# Minibinder mutations against a bacterial group II intron maturase-specific domain-containing protein

Target sequence: MSTIPHEKFRNFKASLVQELSGNYSANKIDFVESLNRKLAGWSNFYQFTDYTAMIYWKLDHIVFWRLGHWLARKYRTSIKVLMREWYRRPTSDQAKTWLLFGRSGRGKLCGVALRRLVSSRKKPFRWRNPAVNSYLNRDDQRSTITSRYRDVAMAMSHS

Starting binder sequence: GILEVLEELIRALNSGNPSVMMSAYRRAHDYFRDFFALSATDDEISDAEADEFHEMFIELSEKVLEKIDEMEEEEEEED

A model of the two together, with the target as the first chain:
Amino acid sequence: MSTIPHEKFRNFKASLVQELSGNYSANKIDFVESLNRKLAGWSNFYQFTDYTAMIYWKLDHIVFWRLGHWLARKYRTSIKVLMREWYRRPTSDQAKTWLLFGRSGRGKLCGVALRRLVSSRKKPFRWRNPAVNSYLNRDDQRSTITSRYRDVAMAMSHS
Amino acid sequence: GILEVLEELIRALNSGNPSVMMSAYRRAHDYFRDFFALSATDDEISDAEADEFHEMFIELSEKVLEKIDEMEEEEEEED
Repeated sequence: MSTIPHEKFRNFKASLVQELSGNYSANKIDFVESLNRKLAGWSNFYQFTDYTAMIYWKLDHIVFWRLGHWLARKYRTSIKVLMREWYRRPTSDQAKTWLLFGRSGRGKLCGVALRRLVSSRKKPFRWRNPAVNSYLNRDDQRSTITSRYRDVAMAMSHS
Repeated sequence: GILEVLEELIRALNSGNPSVMMSAYRRAHDYFRDFFALSATDDEISDAEADEFHEMFIELSEKVLEKIDEMEEEEEEED
């Protein structure tokens, strides 16, 4: 008897892959927040289970690359441009991840970082005002997706 | 380079050895992550080429992970 049944792992993985293989009209902030809620729920449900590190690592890496592909398809751009724009540290003591900025479906300006299961002990990144986040770099934005964020970055720049 | 890393993934997949496959996957992940982040500033490949390599990596890496999972399930059934 394994501590996480293979069927449960396979079904969760398949669910994540299915979501990331479509839904390109979804708002990117809402989409990543939904992914993060699913990842957090999985992590919390198995938090006392042994031998979770490898499964968490596998899921984190699948989600990382698939979200990059999802963004590339949604915005018709390349992984190169996406990584220059959105592959950043949420805080100085966290590893780089997808850190997205924009308006949520409700219109609020916010940022969201893709959560990692292997980092479940650390506080999740949460902030909603890009103006306090010095990671935005207007000069590095050269993709077709940068036009929507150029206005946000300019509004937050104190210039 | 990129093709060498992808070929190593293919060889690892064909080896049937989960430790070799996981090691190759970790190296490929780190390589592609750094390569795409770096190539945005010192670009030697086009955006279209980056998209092709990105998709190839997803396809190959997920096949590697799936094979590892299948072999782990088979071992548990034998016990």

All structures and changes in binding described here were predicted by computation, and none was measured.

## Round 1: R26->H + H29->R + I58->R + E73->K

This variant was predicted to bind far worse than the starting design, which remained the running best. Binder H29, on helix 2, had hydrogen-bonded to target H61 and W65, and arginine kept neither bond. On helix 3, R58 brought positive charge near target R66, and K73 gave up a salt bridge to target R10. Binder H26 still lay against target W57, making the other mutations likelier causes.

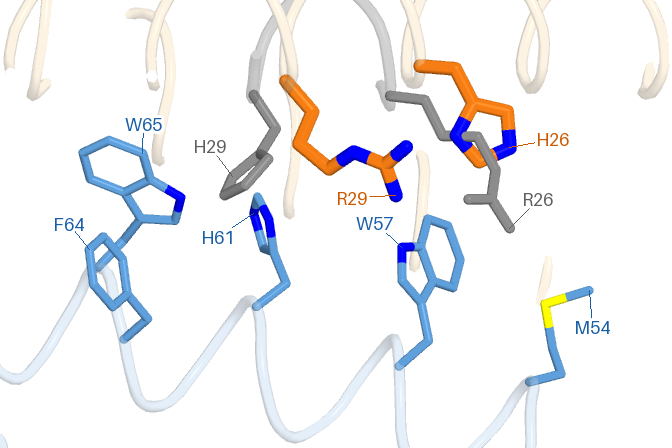
H29->R and R26->H are shown with old side chains in gray, new ones in orange, and target residues including W57, H61 and W65 in blue. Throughout, dashed lines are the polar contacts of just the one model drawn; the description keeps to bonds found in a majority of the models.

## Round 2: R33->M + D43->Y + E73->A

Predicted affinity fell sharply. Binder M33 added contacts with target F64 and M83, but Y43, in the loop between helices 2 and 3, lost the salt bridge to target K80, and A73 lost the one to target R10. The added packing apparently could not make up for those charge pairs.

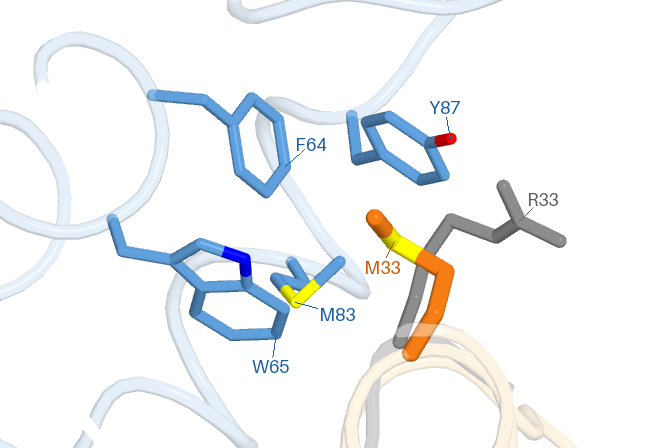
R33->M is shown with target F64, W65, M83 and Y87.

## Round 3: S46->W + A50->R

The pair scored far below the running best, with no reliable model of the complex. Binder A50, on helix 3, had sat against target K80, which loop residue S46 only grazed. Bulk and positive charge may both be unwelcome beside that lysine.

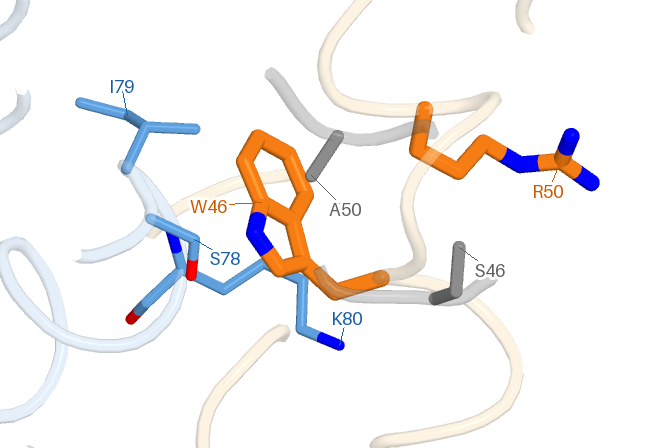
S46->W and A50->R are overlaid on the earlier pose near target S78, I79 and K80.

## Round 4: S39->G + D43->E + A50->L

This design was expected to be a much weaker binder, and its placement was uncertain. All three positions had bordered target K80. Leucine may have crowded it, glutamate may have misaligned the salt bridge, or glycine may have loosened helix 2.

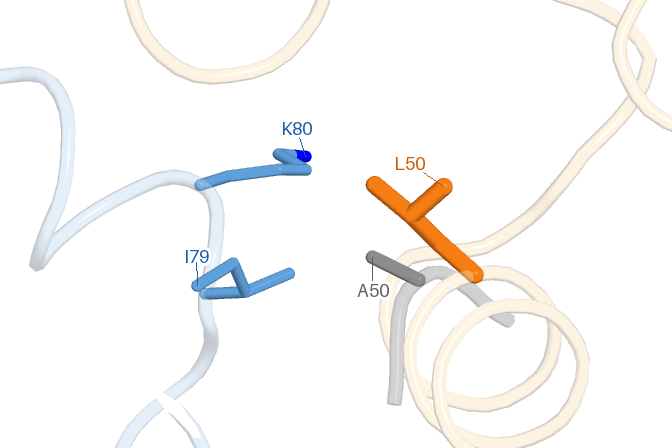
A50->L is laid onto the earlier pose beside target I79 and K80.

## Round 5: D43->Q + F57->V + I58->E

Predicted affinity dropped steeply, and no dependable pose emerged. Binder F57 and I58 had both covered target W65, so shrinking one and charging the other plausibly weakened a hydrophobic patch. Glutamine also removed a charge that had paired with target K80.

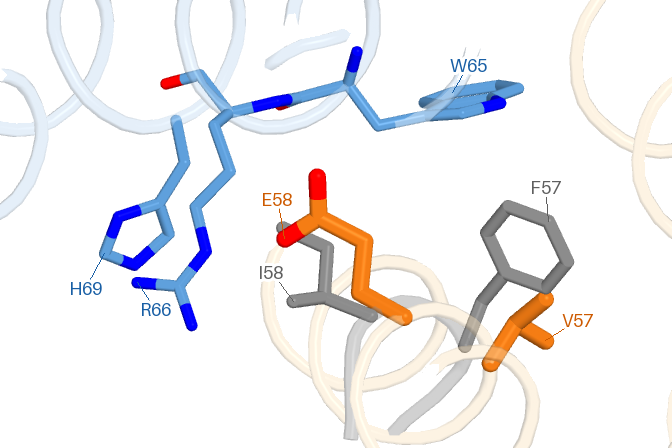
I58->E and F57->V are superimposed on the earlier pose with target W65, R66 and H69.

## Round 6: A37->E + H54->F

The variant was predicted to bind better and became the running best. Binder A37 had only brushed target M83, whereas E37 reached target Y87 and formed a salt bridge with target K96. Binder F54 lost histidine's hydrogen bond to the backbone of target W65 but stayed nestled among target W65, G68, H69 and I79. A nonpolar ring may suit that pocket better, though the new charge pair could also explain the gain.

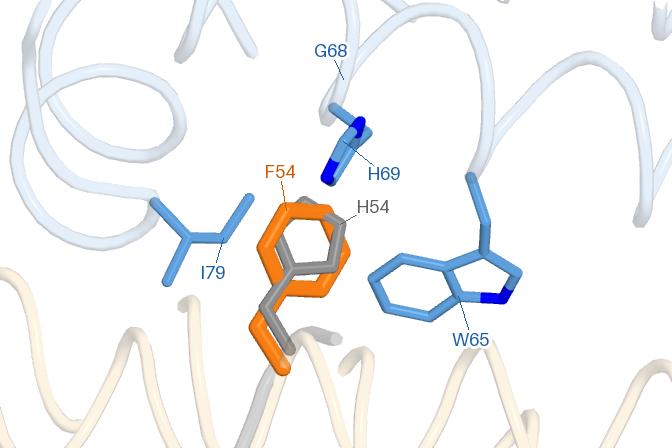
H54->F is shown among target W65, G68, H69 and I79.

## Round 7: S39->A + D51->A + E66->D

Predicted affinity rose, and all three mutations were carried forward. Binder A39 still touched target K80, and D66 kept the salt bridge to target K13, while A51 gave up contacts with target S78 and I79. Hydrogen bonds appeared between binder D47 and target S78, and between the backbone of binder A40 and target R84. These bonds, or alanine's preference for helices, may have helped.

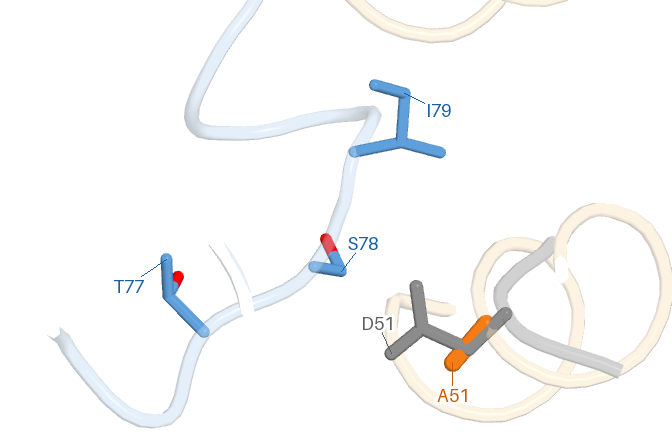
D51->A is shown beside target T77, S78 and I79.

## Round 8: H29->K + I45->Q + E73->H

This combination scored far below the running best and could not be placed reliably. Lysine probably could not reproduce the fit of binder H29's ring between target H61 and W65, and H73 removed an acidic partner of target R10. Binder I45 had bonded to target K80 through its backbone, leaving glutamine's effect unclear.

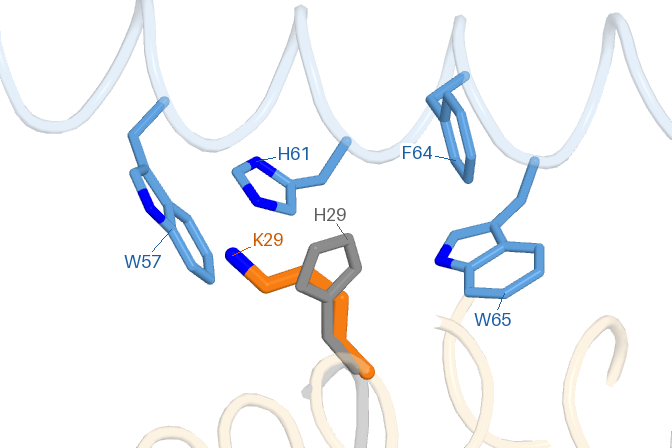
H29->K is overlaid on the earlier pose with target W57, H61, F64 and W65.

## Round 9: Y25->F + I45->V + L65->I

Predicted affinity was essentially unchanged, and the mutations were not kept. Binder F25 and V45 preserved their predecessors' contacts, while I65 extended from target I62 to K58 and H61. The pose shifted, bringing the binder's N-terminus against target T144 and I145 but breaking the hydrogen bond from binder H29 to target H61. Gains and losses may have cancelled.

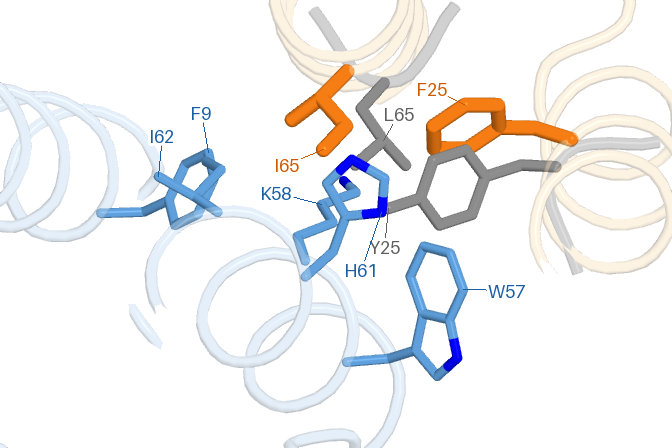
Y25->F and L65->I are shown near target W57, K58, H61 and I62, with the old binder laid onto the new pose.

## Round 10: Y25->F + A51->D + D79->Q

The design scored about level with the running best, which was retained. Binder F25 again rested on target W57 and H61, suggesting that the tyrosine hydroxyl mattered little. Binder D51 regained target S78 and I79, while the terminal Q79 made no lasting contact. In the shifted pose, binder D43 lost its salt bridge to target K80.

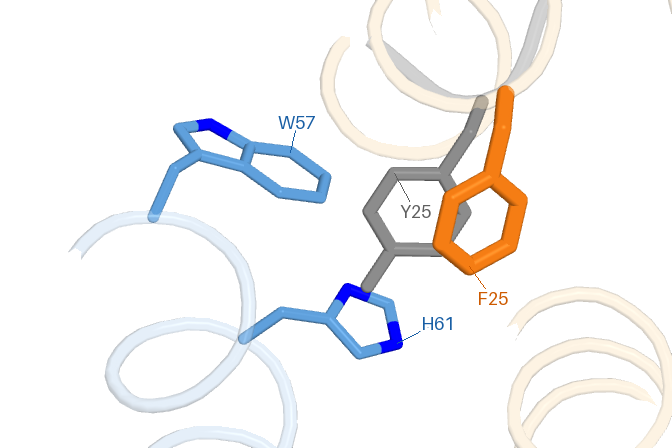
Y25->F is shown with target W57 and H61, the old binder superimposed on the new pose.

## Round 11: M21->A + A28->S + L65->I

Binding was predicted to be about the same, so the running best stood. Binder positions 21 and 28 had no persistent target contact before or after. Binder I65 added target K58, but the pose moved and binder F32 came away from target W65, possibly offsetting that addition.

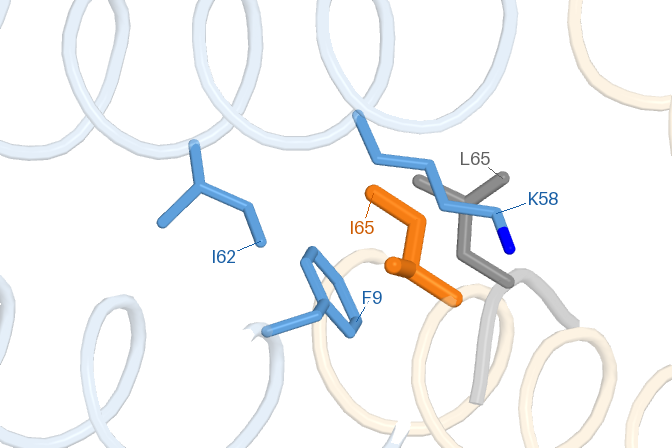
L65->I is shown with target F9, K58 and I62, the old binder overlaid on the new pose.

## Round 12: M22->Q + I45->V + F54->L + I58->L

The variant was expected to be a weaker binder and was set aside. Binder Q22 kept target M54 but lost target W57 and K58, and binder L54 no longer reached target G68. Binder V45 and L58 held their contacts, although the salt bridge from binder D43 to target K80 disappeared. Leucine may have filled the pocket at position 54 less well than a ring.

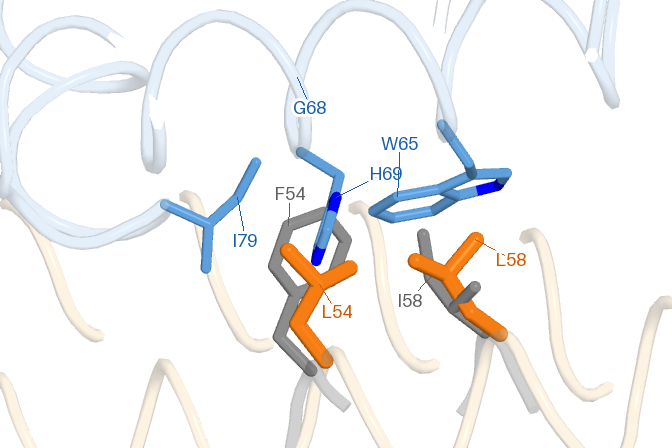
F54->L and I58->L are shown against target W65, G68, H69 and I79.

## Round 13: F36->L + F54->H + E72->Q

Predicted affinity fell. Binder H54 recovered its hydrogen bond to the backbone of target W65 but lost its packing against that residue, consistent with a preference for phenylalanine. Binder Q72 traded a salt bridge with target K58 for a hydrogen bond, and L36 met the same partners with a smaller side chain. Either could have contributed too.

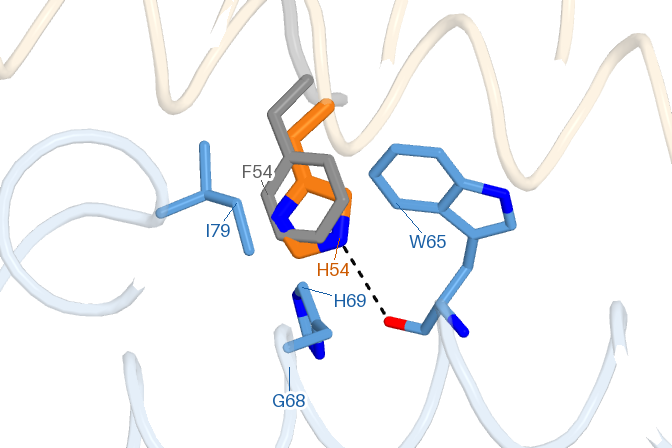
F54->H is shown with target W65, G68, H69 and I79.

## Round 14: M22->V + A40->I + E62->W

This design was predicted to bind far worse, and its pose was unresolved. Binder A40 had fitted against target K80 and R84, where a branched side chain might lack room. Tryptophan removed the acid paired with target R66, and valine shortened the side chain facing target M54 and W57.

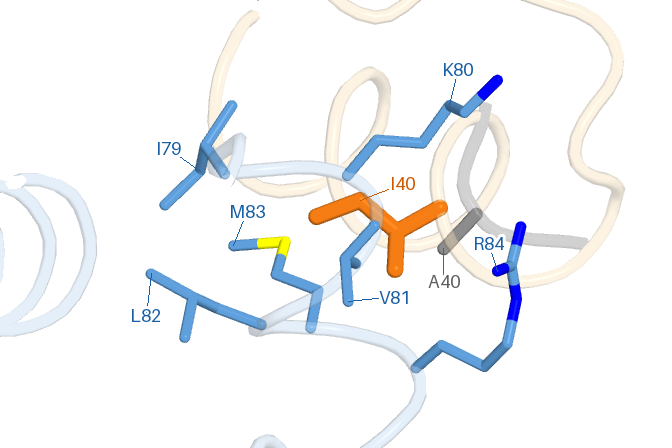
A40->I is laid onto the earlier pose near target K80, M83 and R84.

## Round 15: F36->L + D66->S + E72->R + E76->K

The variant scored far below the running best, without a trustworthy pose. Binder D66 and E72 had paired with target K13 and K58, and binder E76 had touched target H6. Turning this acidic stretch of helix 3 basic probably repelled the target, while L36 offered less surface to target W65.

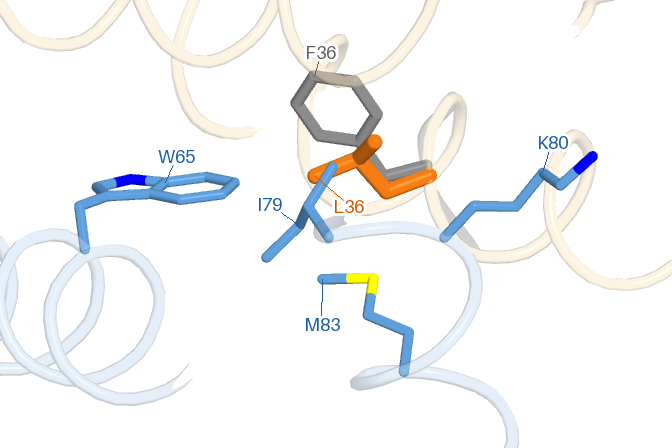
F36->L is overlaid on the earlier pose with target W65, I79, K80 and M83.

## Round 16: E37->Q + A50->D + E62->A + E72->D

A weaker binder was predicted. Binder Q37 and A62 lost salt bridges to target K96 and R66, respectively, while D72 kept the one to target K58. Binder D50 hydrogen-bonded to target S78 and I79, but binder D47 let go of that serine. The missing charge pairs were a plausible cause.

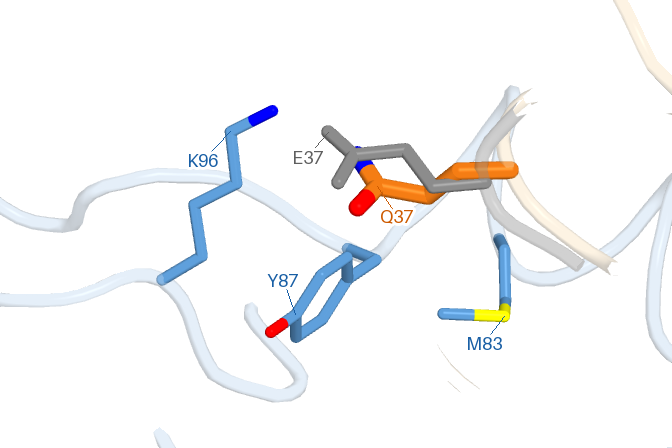
E37->Q is shown beside target M83, Y87 and K96.

## Round 17: M22->Q + R33->K + A51->D + L65->I

This design scored above the running best and replaced it. Binder K33 added target F64 to its contacts, D51 regained target S78 and the backbone of target I79, and I65 spread across target K58, H61 and I62. Binder Q22 touched only target M54. Broader packing may explain the gain. Only K33 had not appeared in a neutral or weaker variant, but it was never tested alone.

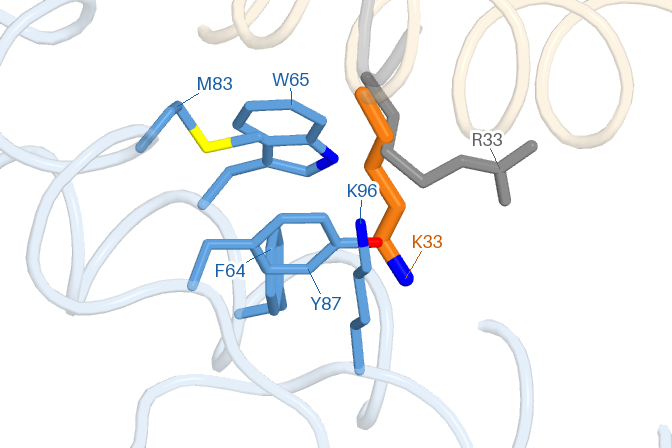
R33->K is shown with target F64, W65, M83, Y87 and K96.

## Round 18: D43->N + F54->K + E72->D + E73->K

Predicted affinity fell a long way. Binder K54 retained only target I79 from phenylalanine's pocket, probably because a charge is costly to bury. Binder K73 faced target R10 with like charge, and N43 held target K80 by a hydrogen bond in place of a salt bridge. Binder D72 stayed paired with target K58.

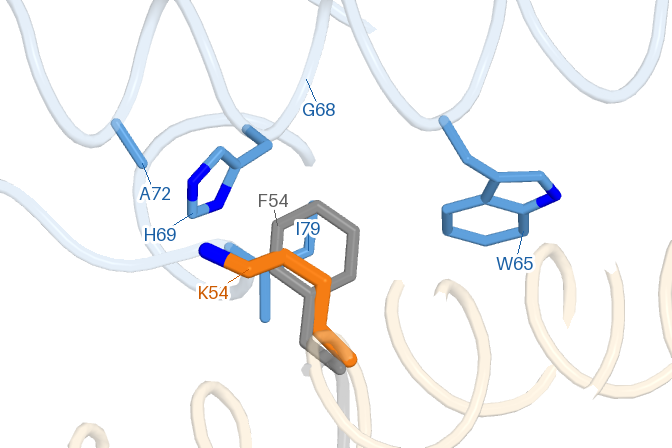
F54->K is shown among target W65, G68, H69, A72 and I79.

## Round 19: A40->L + S61->Y

The pair was predicted to bind much worse. Binder L40 lost alanine's contacts with target K80 and R84, while Y61 kept a hydrogen bond to target H61 and added target W65. The pose shifted, pulling binder Y25 off target K58 and H61. Either larger side chain may have displaced the helices.

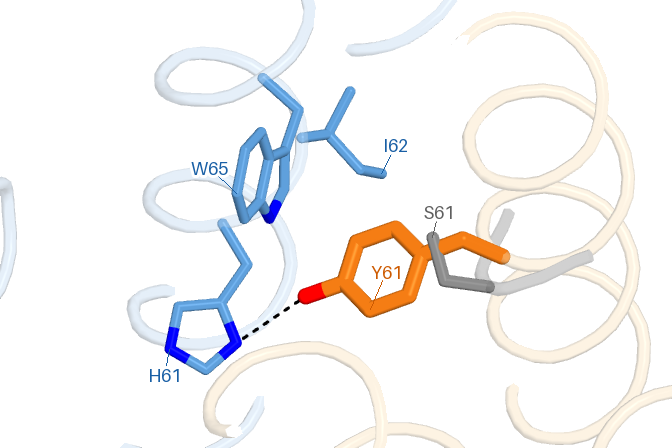
S61->Y is shown beside target H61, I62 and W65.

## The final design and what the target wants

The best design came from round 17 and was predicted to bind far better than the start. It carried M22->Q + R33->K + A37->E + S39->A + H54->F + L65->I + E66->D, with position 51 back at aspartate.

Final binder sequence: GILEVLEELIRALNSGNPSVMQSAYRRAHDYFKDFFELAATDDEISDAEADEFFEMFIELSEKVIDKIDEMEEEEEEED

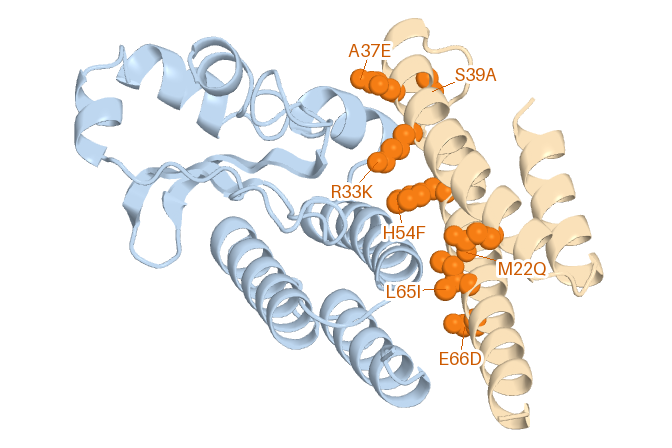
The final complex is shown with the target in pale blue, the binder in pale orange, and side chains that differ from the start as orange spheres.

The predictions favored a largely hydrophobic center around target W65, built from binder F32, F36, F54, F57 and I58, with binder H29 hydrogen-bonding to target H61 and W65. Binder K33 and I65 extended that packing. Around it, they favored acids facing basic target residues: binder E37 with target K96, D43 and D47 with target K80, E62 with target R66, D66 with target K13, E72 with target K58, and D69 and E73 with target R10.

Small side chains at binder positions 40, 50 and 61 appeared preferable, while conservative changes at 25 and 45 seemed tolerable. Because mutations always came in groups, these preferences remain inferences. The predictions argued against enlarging the small positions, neutralizing or reversing the acidic rim, replacing binder H29 with lysine or arginine, and putting charge at binder positions 54 or 58.